# Editing a nanobody against putative myelin P2 protein

The target is the putative myelin P2 protein of *Stichopus japonicus*.

Target sequence: MAVNQYVGSWTHEKSEGLDEFLKAMGVGSIKRKMATTVNPSFRVELDGNKIVIHQKLLMKAKRTVFEFDVERTDQNPLDGKDVQVTETMDGEHWNTKCSNGVTMARSIVDGKLIVKQTFEGVTFQRTFVKAK

Starting nanobody, numbered sequentially: QVQLVESGGGLVQAGGSLRLSCAASGFTLSNAAAHWYRQAPGKEREWVAAILIGEGFTHYADSVKGRFTISRDNAKNTVYLQMNSLKPEDTAVYYCNVNAILKGGSYRSYWGQGTQVTVSS

This is the structural model for those sequences.
């Protein structure tokens, strides 16, 4: 029910605080500059009790299937290493906890999808608009 | 206010060439990332090429490598896509996308309205 507001296709509108977030994660200046080229998009679908996310990031496409409250193994996009990930729905907020210390919080505000990522107290935010 | 306007699309025979333009207004491209995407009827929008304006770094989808070239003209605040050796499979609406860098390292993504490219066999 609460997840239904996230269903659909989402295109990137803006990012805030990415440079400081990546610094906190130890990312070098060249890679931080390259990160401003990212223009992610994704589509969220429901499949019974499972959530399917189709992500696009330049040439890379990724399909993730998960159940809320069920830990899965995924890969850190920065270094490709395994991380354990759990997605939860807390009221209308879709939260993510990663074993590497990254957390994410998703919410819908005025019809836009707000995604906040936090590491060691440093947060960056992306805003997405619904695609038609 | 930021605007991106694509132009240069049209009908061309297979093997031909077109040059697309994406003119930006309302900000200066000198510290930006620009992309070309395309969307064929009934298909999802796909990424074609990218340029990091300040550094000049370019990157291409495998399907267009060696045939397409992304470039920019900072004096005209414009990004180009030179498309050579066009194939019917290149038929699509082509969209310009720009990530404009704001204060504090934030960036905002803008999209143009698209320009139609049709390649006849």
């Amino acid at each position: 029910m609460a997840v239904n507001q996230y269903v659909g296709s989402w295109t990137h509108e803006k990012s805030e605080g990415l440079d400081e977030f990546l610094k906190a994660m130890g990312v070098g200046s060249i890679k931080r500059k390259m990160a401003t080229t990212v223009n992610p998009s994704f589509r969220v679908e429901l499949d019974g009790n499972k959530i399917v996310i189709h992500q696009k990031l330049l040439m890379k496409a990724k399909r993730t299937v998960f159940e809320f409250d069920v830990e899965r193994t995924d890969q850190n996009p920065l270094d490709g290493k395994d991380v354990q990930v759990t997605e939860t729905m807390d009221g209308e907020h879709w939260n993510t906890k990663c074993s590497n210390g990254v957390t994410m919080a998703r919410s819908i505000v005025d019809g836009k999808l707000i995604v906040k990522q936090t590491f060691e107290g440093v947060t960056f935010q992306r805003t997405f608009v619904k695609a038609k | 206010q930021v605007q991106l306007v694509e132009s240069g699309g049209g009908l061309v025979q297979a093997g031909g060439s077109l040059r697309l333009s994406c003119a930006a207004s309302g900000f200066t491209l000198s510290n930006a990332a620009a992309h070309w995407y395309r969307q064929a009827p009934g298909k999802e929008r796909e990424w074609v090429a990218a340029i990091l304006i300040g550094e000049g770094f370019t990157h291409y989808a495998d399907s267009v490598k060696g045939r397409f070239t992304i470039s920019r003209d900072n004096a005209k605040n414009t990004v180009y896509l030179q498309m050579n050796s066009l194939k019917p499979e290149d038929t699509a609406v082509y969209y310009c996308n720009v990530n404009a860098i704001l204060k504090g390292g934030s960036y905002r993504s803008y999209w143009g309205q698209g320009t139609q490219v049709t390649v006849s066999s």

All structures and binding outcomes here are computed predictions, not measurements.

## Ile101 to Leu, Tyr107 to His

Q: In the binder's CDR3 loop, Ile101 touches target Thr36. Tyr107 rests against target His12, Ser15, Leu18 and Thr36, and hydrogen-bonds to Arg126 and the Ser15 and Val38 backbones. How would this mutant fare against the starting design, our incumbent?

A: Likely worse. No reliable pose emerges, but histidine may be too small to span tyrosine's contacts.

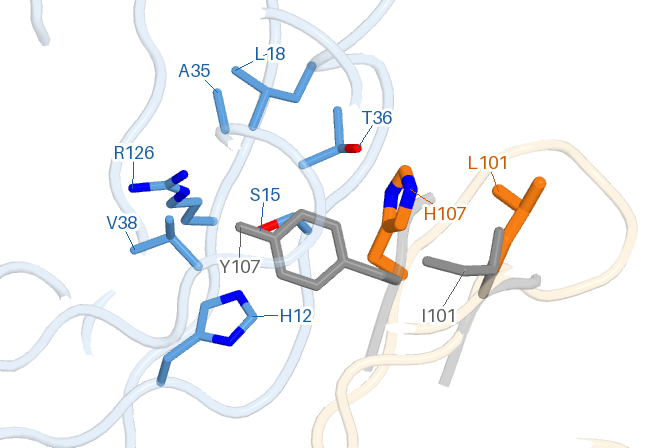
Tyr107 to His and Ile101 to Leu near target His12 and Thr36, with old side chains gray, new ones orange and target residues blue. These views use one predicted model apiece and draw its polar contacts as dashes; the discussion ignores those that don't recur across predictions.

## Asn99 to Gly, Tyr107 to Arg, Ser109 to Asn

Q: Besides Tyr107, the binder changes Asn99, hydrogen-bonded to the target's Thr36 and Val38 backbones, and Ser109, bonded to target Asn39 and the Glu13 backbone. Does it gain or lose affinity?

A: It loses predicted affinity. Its placement is uncertain, though glycine cannot supply asparagine's side-chain bonds.

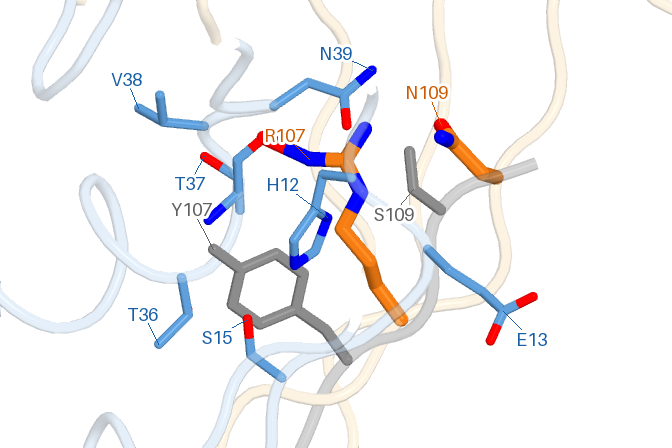
Tyr107 to Arg and Ser109 to Asn near target Glu13 and Asn39.

## Ile101 to Arg, Ser106 to Tyr

Q: Binder Ile101 and Ser106 lie against target Thr36 and Glu16 respectively. Is this mutant a better binder?

A: No, it is predicted to be far poorer. With no dependable pose, crowding by the larger side chains is only a guess.

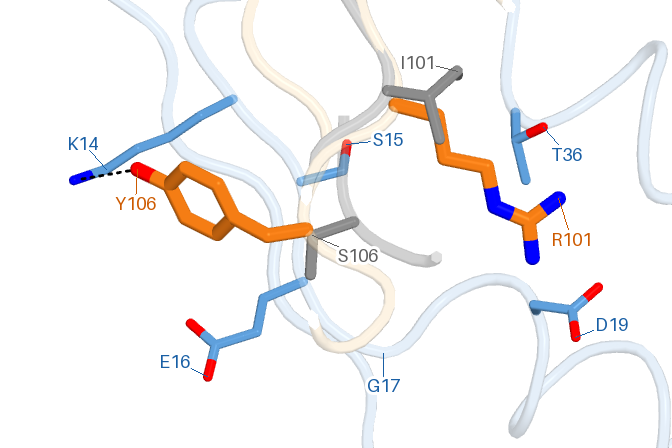
Ser106 to Tyr and Ile101 to Arg near target Glu16 and Thr36.

## Ser106 to Phe, Tyr107 to Phe, Ser109 to His

Q: These binder residues line the target strand from His12 to Glu16. How would the mutant fare?

A: Likely far worse, with no settled pose. Losing tyrosine's hydroxyl may cost hydrogen bonds, and rings may fit poorly where the serines sit.

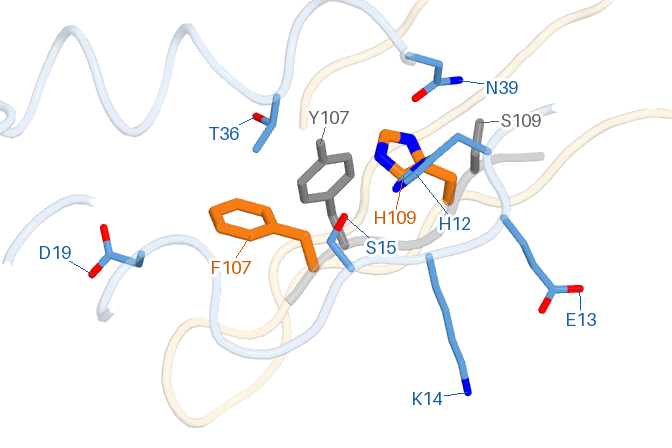
Tyr107 to Phe and Ser109 to His near target His12 and Ser15.

## Asn99 to Leu, Arg108 to Asn, Ser109 to Tyr

Q: Binder Arg108 forms a salt bridge with target Glu13, close to the like-charged Lys14, while binder Asn99 and Ser109 supply hydrogen bonds. Does affinity rise or fall?

A: Predicted affinity falls sharply. The new contacts are unresolved, but several polar links probably disappear together.

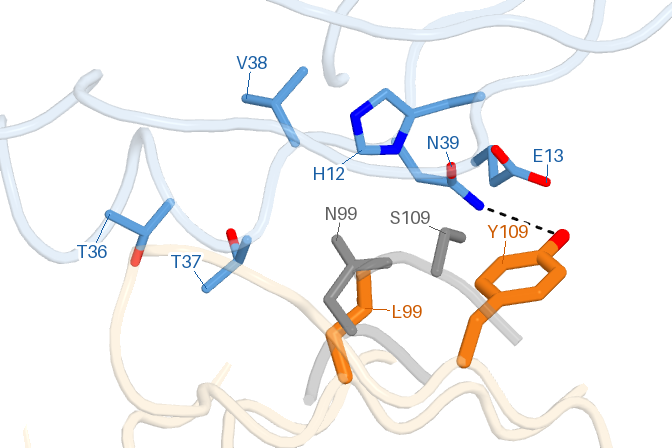
Ser109 to Tyr and Asn99 to Leu near target Glu13 and Val38.

## Ser106 to His, Ser109 to Gln

Q: The binder's Ser106 touches target Glu16, and its Ser109 meets target Glu13 and Asn39. Does this mutant bind better?

A: No, it is expected to bind less well and cannot be placed reliably. Both replacements are polar, so size may be the problem.

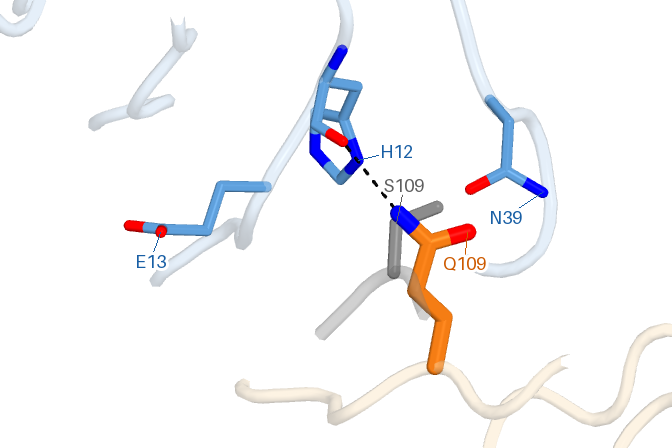
Ser109 to Gln near target His12, Glu13 and Asn39.

## Asn99 to Phe, Ser106 to Arg, Arg108 to Tyr

Q: Binder Asn99 bonds to the target backbone, while Ser106 and Arg108 meet target Glu16 and Glu13 respectively. How would the mutant compare?

A: Likely worse. The pose is unclear, but phenylalanine could leave target backbone groups without a bonding partner.

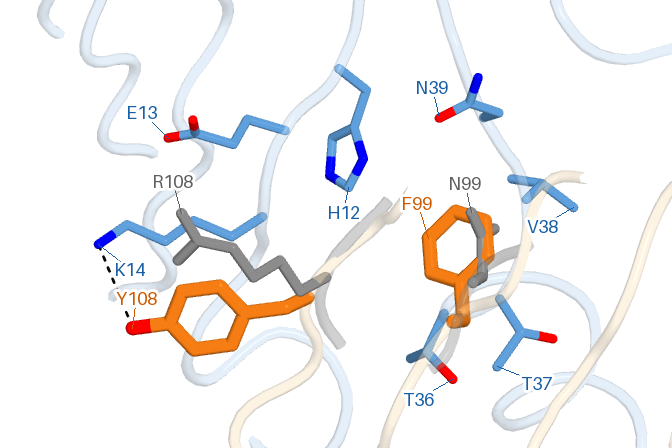
Asn99 to Phe and Arg108 to Tyr near target Glu13 and Thr36.

## Asn99 to Val, Ser106 to Tyr, Tyr107 to Glu

Q: Binder Asn99 and Tyr107 both bond to the target's Val38 backbone, and Ser106 touches target Glu16. Is affinity gained or lost?

A: Lost, by prediction, and no clear pose forms. Valine's lack of a polar group and glutamate's lack of a ring may both contribute.

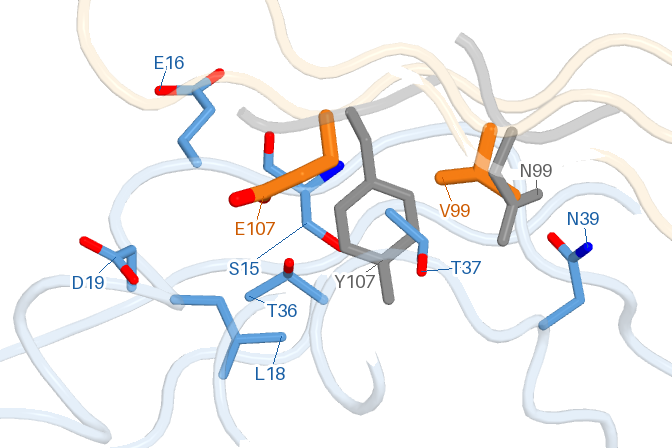
Tyr107 to Glu and Asn99 to Val near target Ser15 and Thr36.

## Tyr107 to His, Arg108 to Lys, Ser109 to Gln

Q: This binder stretch pairs backbone to backbone with target Glu13 and Ser15. Is the mutant an improvement?

A: No, its computed binding is poorer and its pose doubtful. Lysine keeps the charge, so suspicion falls more on the neighbouring edits.

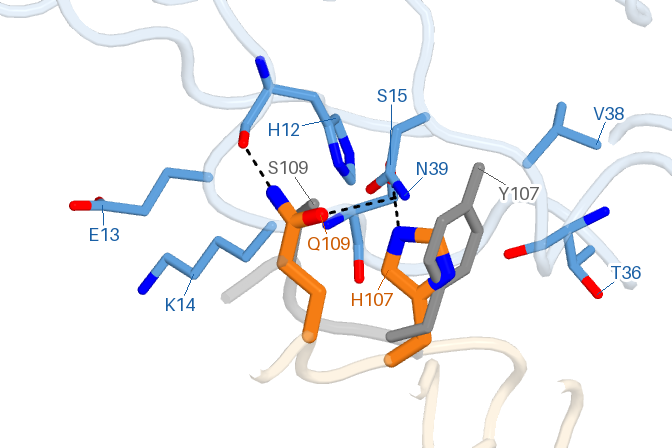
Tyr107 to His and Ser109 to Gln near target Glu13 and Ser15.

## Ala33 to Thr, Ser106 to Gln

Q: Binder Ala33, in CDR1, sits against target Thr37, and binder Ser106 against target Glu16. How would this mutant fare?

A: Likely far worse. No trustworthy structure shows why, though either position may lack room for extra atoms.

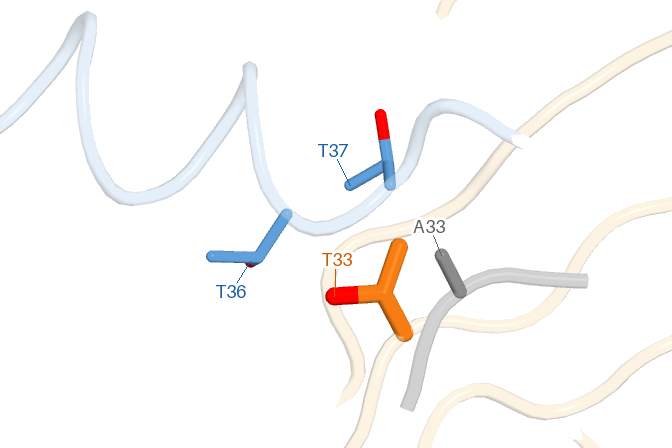
Ala33 to Thr near target Thr36 and Thr37.

## Gly105 to His, Arg108 to His

Q: Binder Gly105 has no lasting target contact, while Arg108 pairs with target Glu13 beside Lys14. Does the mutant gain or lose affinity?

A: It gains predicted affinity and becomes the incumbent. Binder His105 nestles against target Asp19, Arg32, Lys33 and Thr36, hydrogen-bonding to Asp19 and the Arg32 backbone. Binder Gly104 adds a backbone bond to target Asp19. Binder His108 gives up the salt bridge but still touches target Lys14.

The ring at 105 plausibly fills unused space between helical parts of the target, and the mostly neutral His108 may ease charge repulsion. Their contributions cannot be separated.

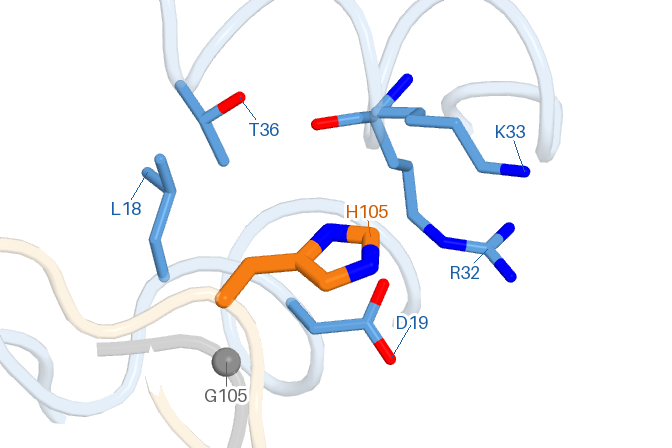
Gly105 to His near target Asp19, Arg32, Lys33 and Thr36.

## His105 to Gly, Tyr107 to Gln, His108 to Arg

Q: Binder His105, Tyr107 and His108 have target partners including Asp19, Arg126 and Lys14 respectively. Does this mutant beat the incumbent?

A: No, it is predicted to be far poorer, without a credible pose. It undoes the previous gain and removes the tyrosine ring, and both probably matter.

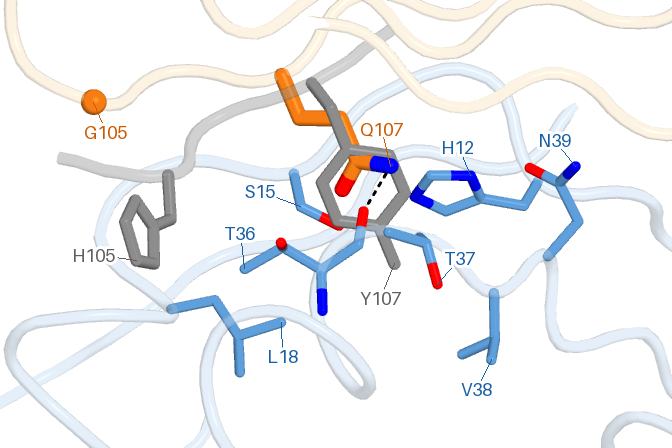
Tyr107 to Gln and His105 to Gly near target His12 and Thr36.

## Ser106 to Asp, Tyr107 to His

Q: Binder Ser106 now bonds to the target's Gly17 backbone, and Tyr107 keeps its original partners. How would the mutant compare?

A: Likely far worse. Its contacts are unknown, but repulsion from target Glu16 and Asp19 could compound the loss of tyrosine.

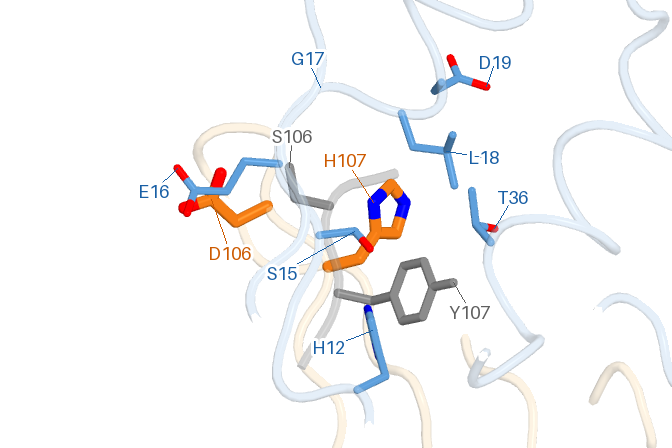
Tyr107 to His and Ser106 to Asp near target Glu16 and Gly17.

## Gly104 to Asn, Ser109 to Thr

Q: Binder Gly104 shares a backbone bond with target Asp19, and Ser109 bonds to target His12, Glu13 and Asn39. Does affinity rise or fall?

A: Predicted affinity rises, and both edits are kept. Binder Asn104 touches target Gly17 and Glu20 and bonds to the Leu18, Asp19 and Glu20 backbones. Binder Thr109 retains the bonds to target His12 and Glu13, though not Asn39. Asparagine may secure the start of the target helix, while threonine preserves a compact, hydroxyl-bearing side chain. Either could account for the gain.

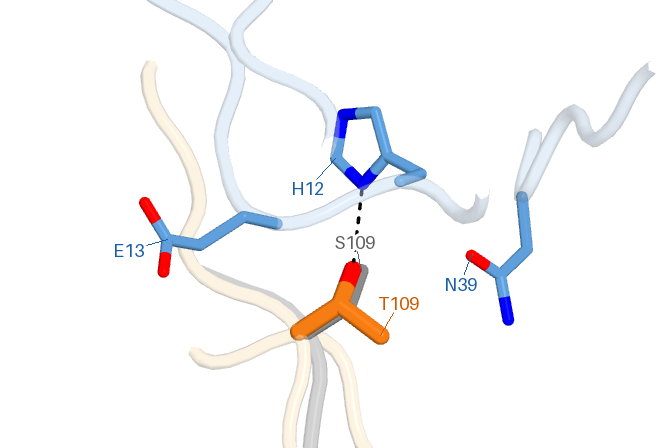
Ser109 to Thr near target His12, Glu13 and Asn39.

## Leu52 to Pro, Tyr107 to His

Q: Binder Leu52, in CDR2, leans on target Lys33 and Thr37, and Tyr107 on target His12, Ser15 and Thr36. Is this a better binder?

A: No, its modelled binding is far poorer, with no firm placement. Proline may distort CDR2 while histidine weakens CDR3's hold.

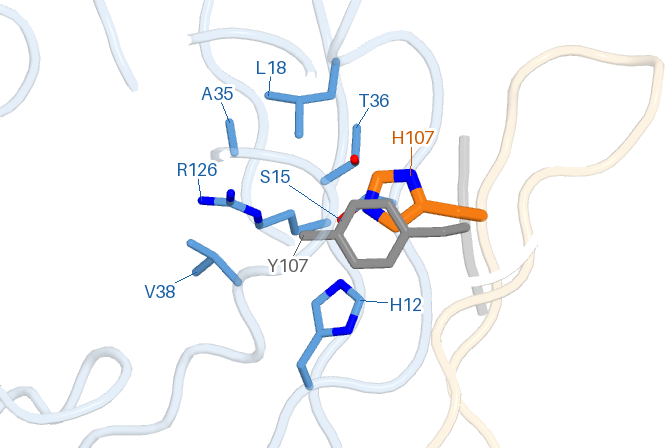
Tyr107 to His near target His12, Ser15 and Arg126.

## Phe27 to Leu, Gly54 to Ser, His59 to Tyr

Q: Binder Phe27 in CDR1, and Gly54 and His59 in CDR2, make no consistent target contact. How would this mutant fare?

A: Likely better, and it becomes the incumbent. Binder Tyr59 meets target Met34, while Leu27 and Ser54 still lack steady partners. Binder His108 now touches target Glu13, and His105 recovers its intermittent bond to the target's Arg32 backbone. Aromatic rings pack well against methionine, which may help, but indirect effects of the other edits remain possible.

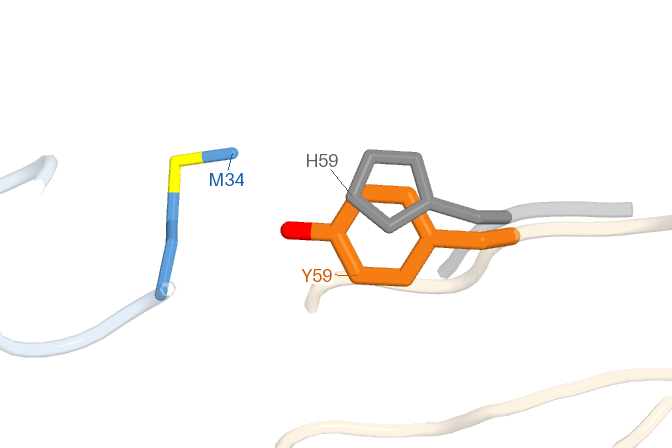
His59 to Tyr near target Met34.

## What the target wants

The best design is predicted to bind far better than the start. It carries Phe27 to Leu, Gly54 to Ser, His59 to Tyr, Gly104 to Asn, Gly105 to His, Arg108 to His and Ser109 to Thr.

Final sequence: QVQLVESGGGLVQAGGSLRLSCAASGLTLSNAAAHWYRQAPGKEREWVAAILISEGFTYYADSVKGRFTISRDNAKNTVYLQMNSLKPEDTAVYYCNVNAILKNHSYHTYWGQGTQVTVSS

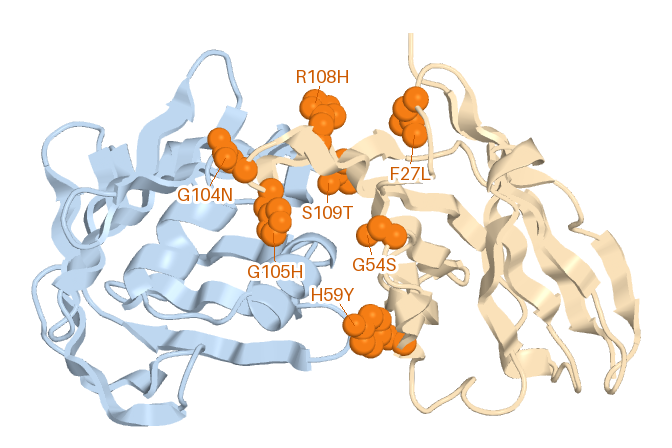
The final complex, with the target pale blue, the binder pale orange and changed side chains as orange spheres.

The predictions favor a CDR3 that pairs with the target strand at Glu13 and Ser15. That means tyrosine at binder position 107 for packing and hydrogen bonds, with small hydroxyl residues at 106 and 109. Position 108 can do without its salt bridge. Polar Asn104 and His105 reach target Asp19, while binder Asn97 and Asn99 bond to target Asn39.

Around the target's Lys33 to Thr37, the favored binder packs with small Ala33, aliphatic Leu52 and Ile101, and aromatic Phe57 and Tyr59. Untested contacts also persist: binder Glu55 pairs with target Lys33, Glu44 with target Arg43 and Lys56, and Trp47 covers target Leu58 and Met59.

The predictions disfavor replacing binder Tyr107 or Asn99, and putting bulky or charged side chains at 106 or bulky ones at 109. Because every mutant combines edits, these preferences remain inferences.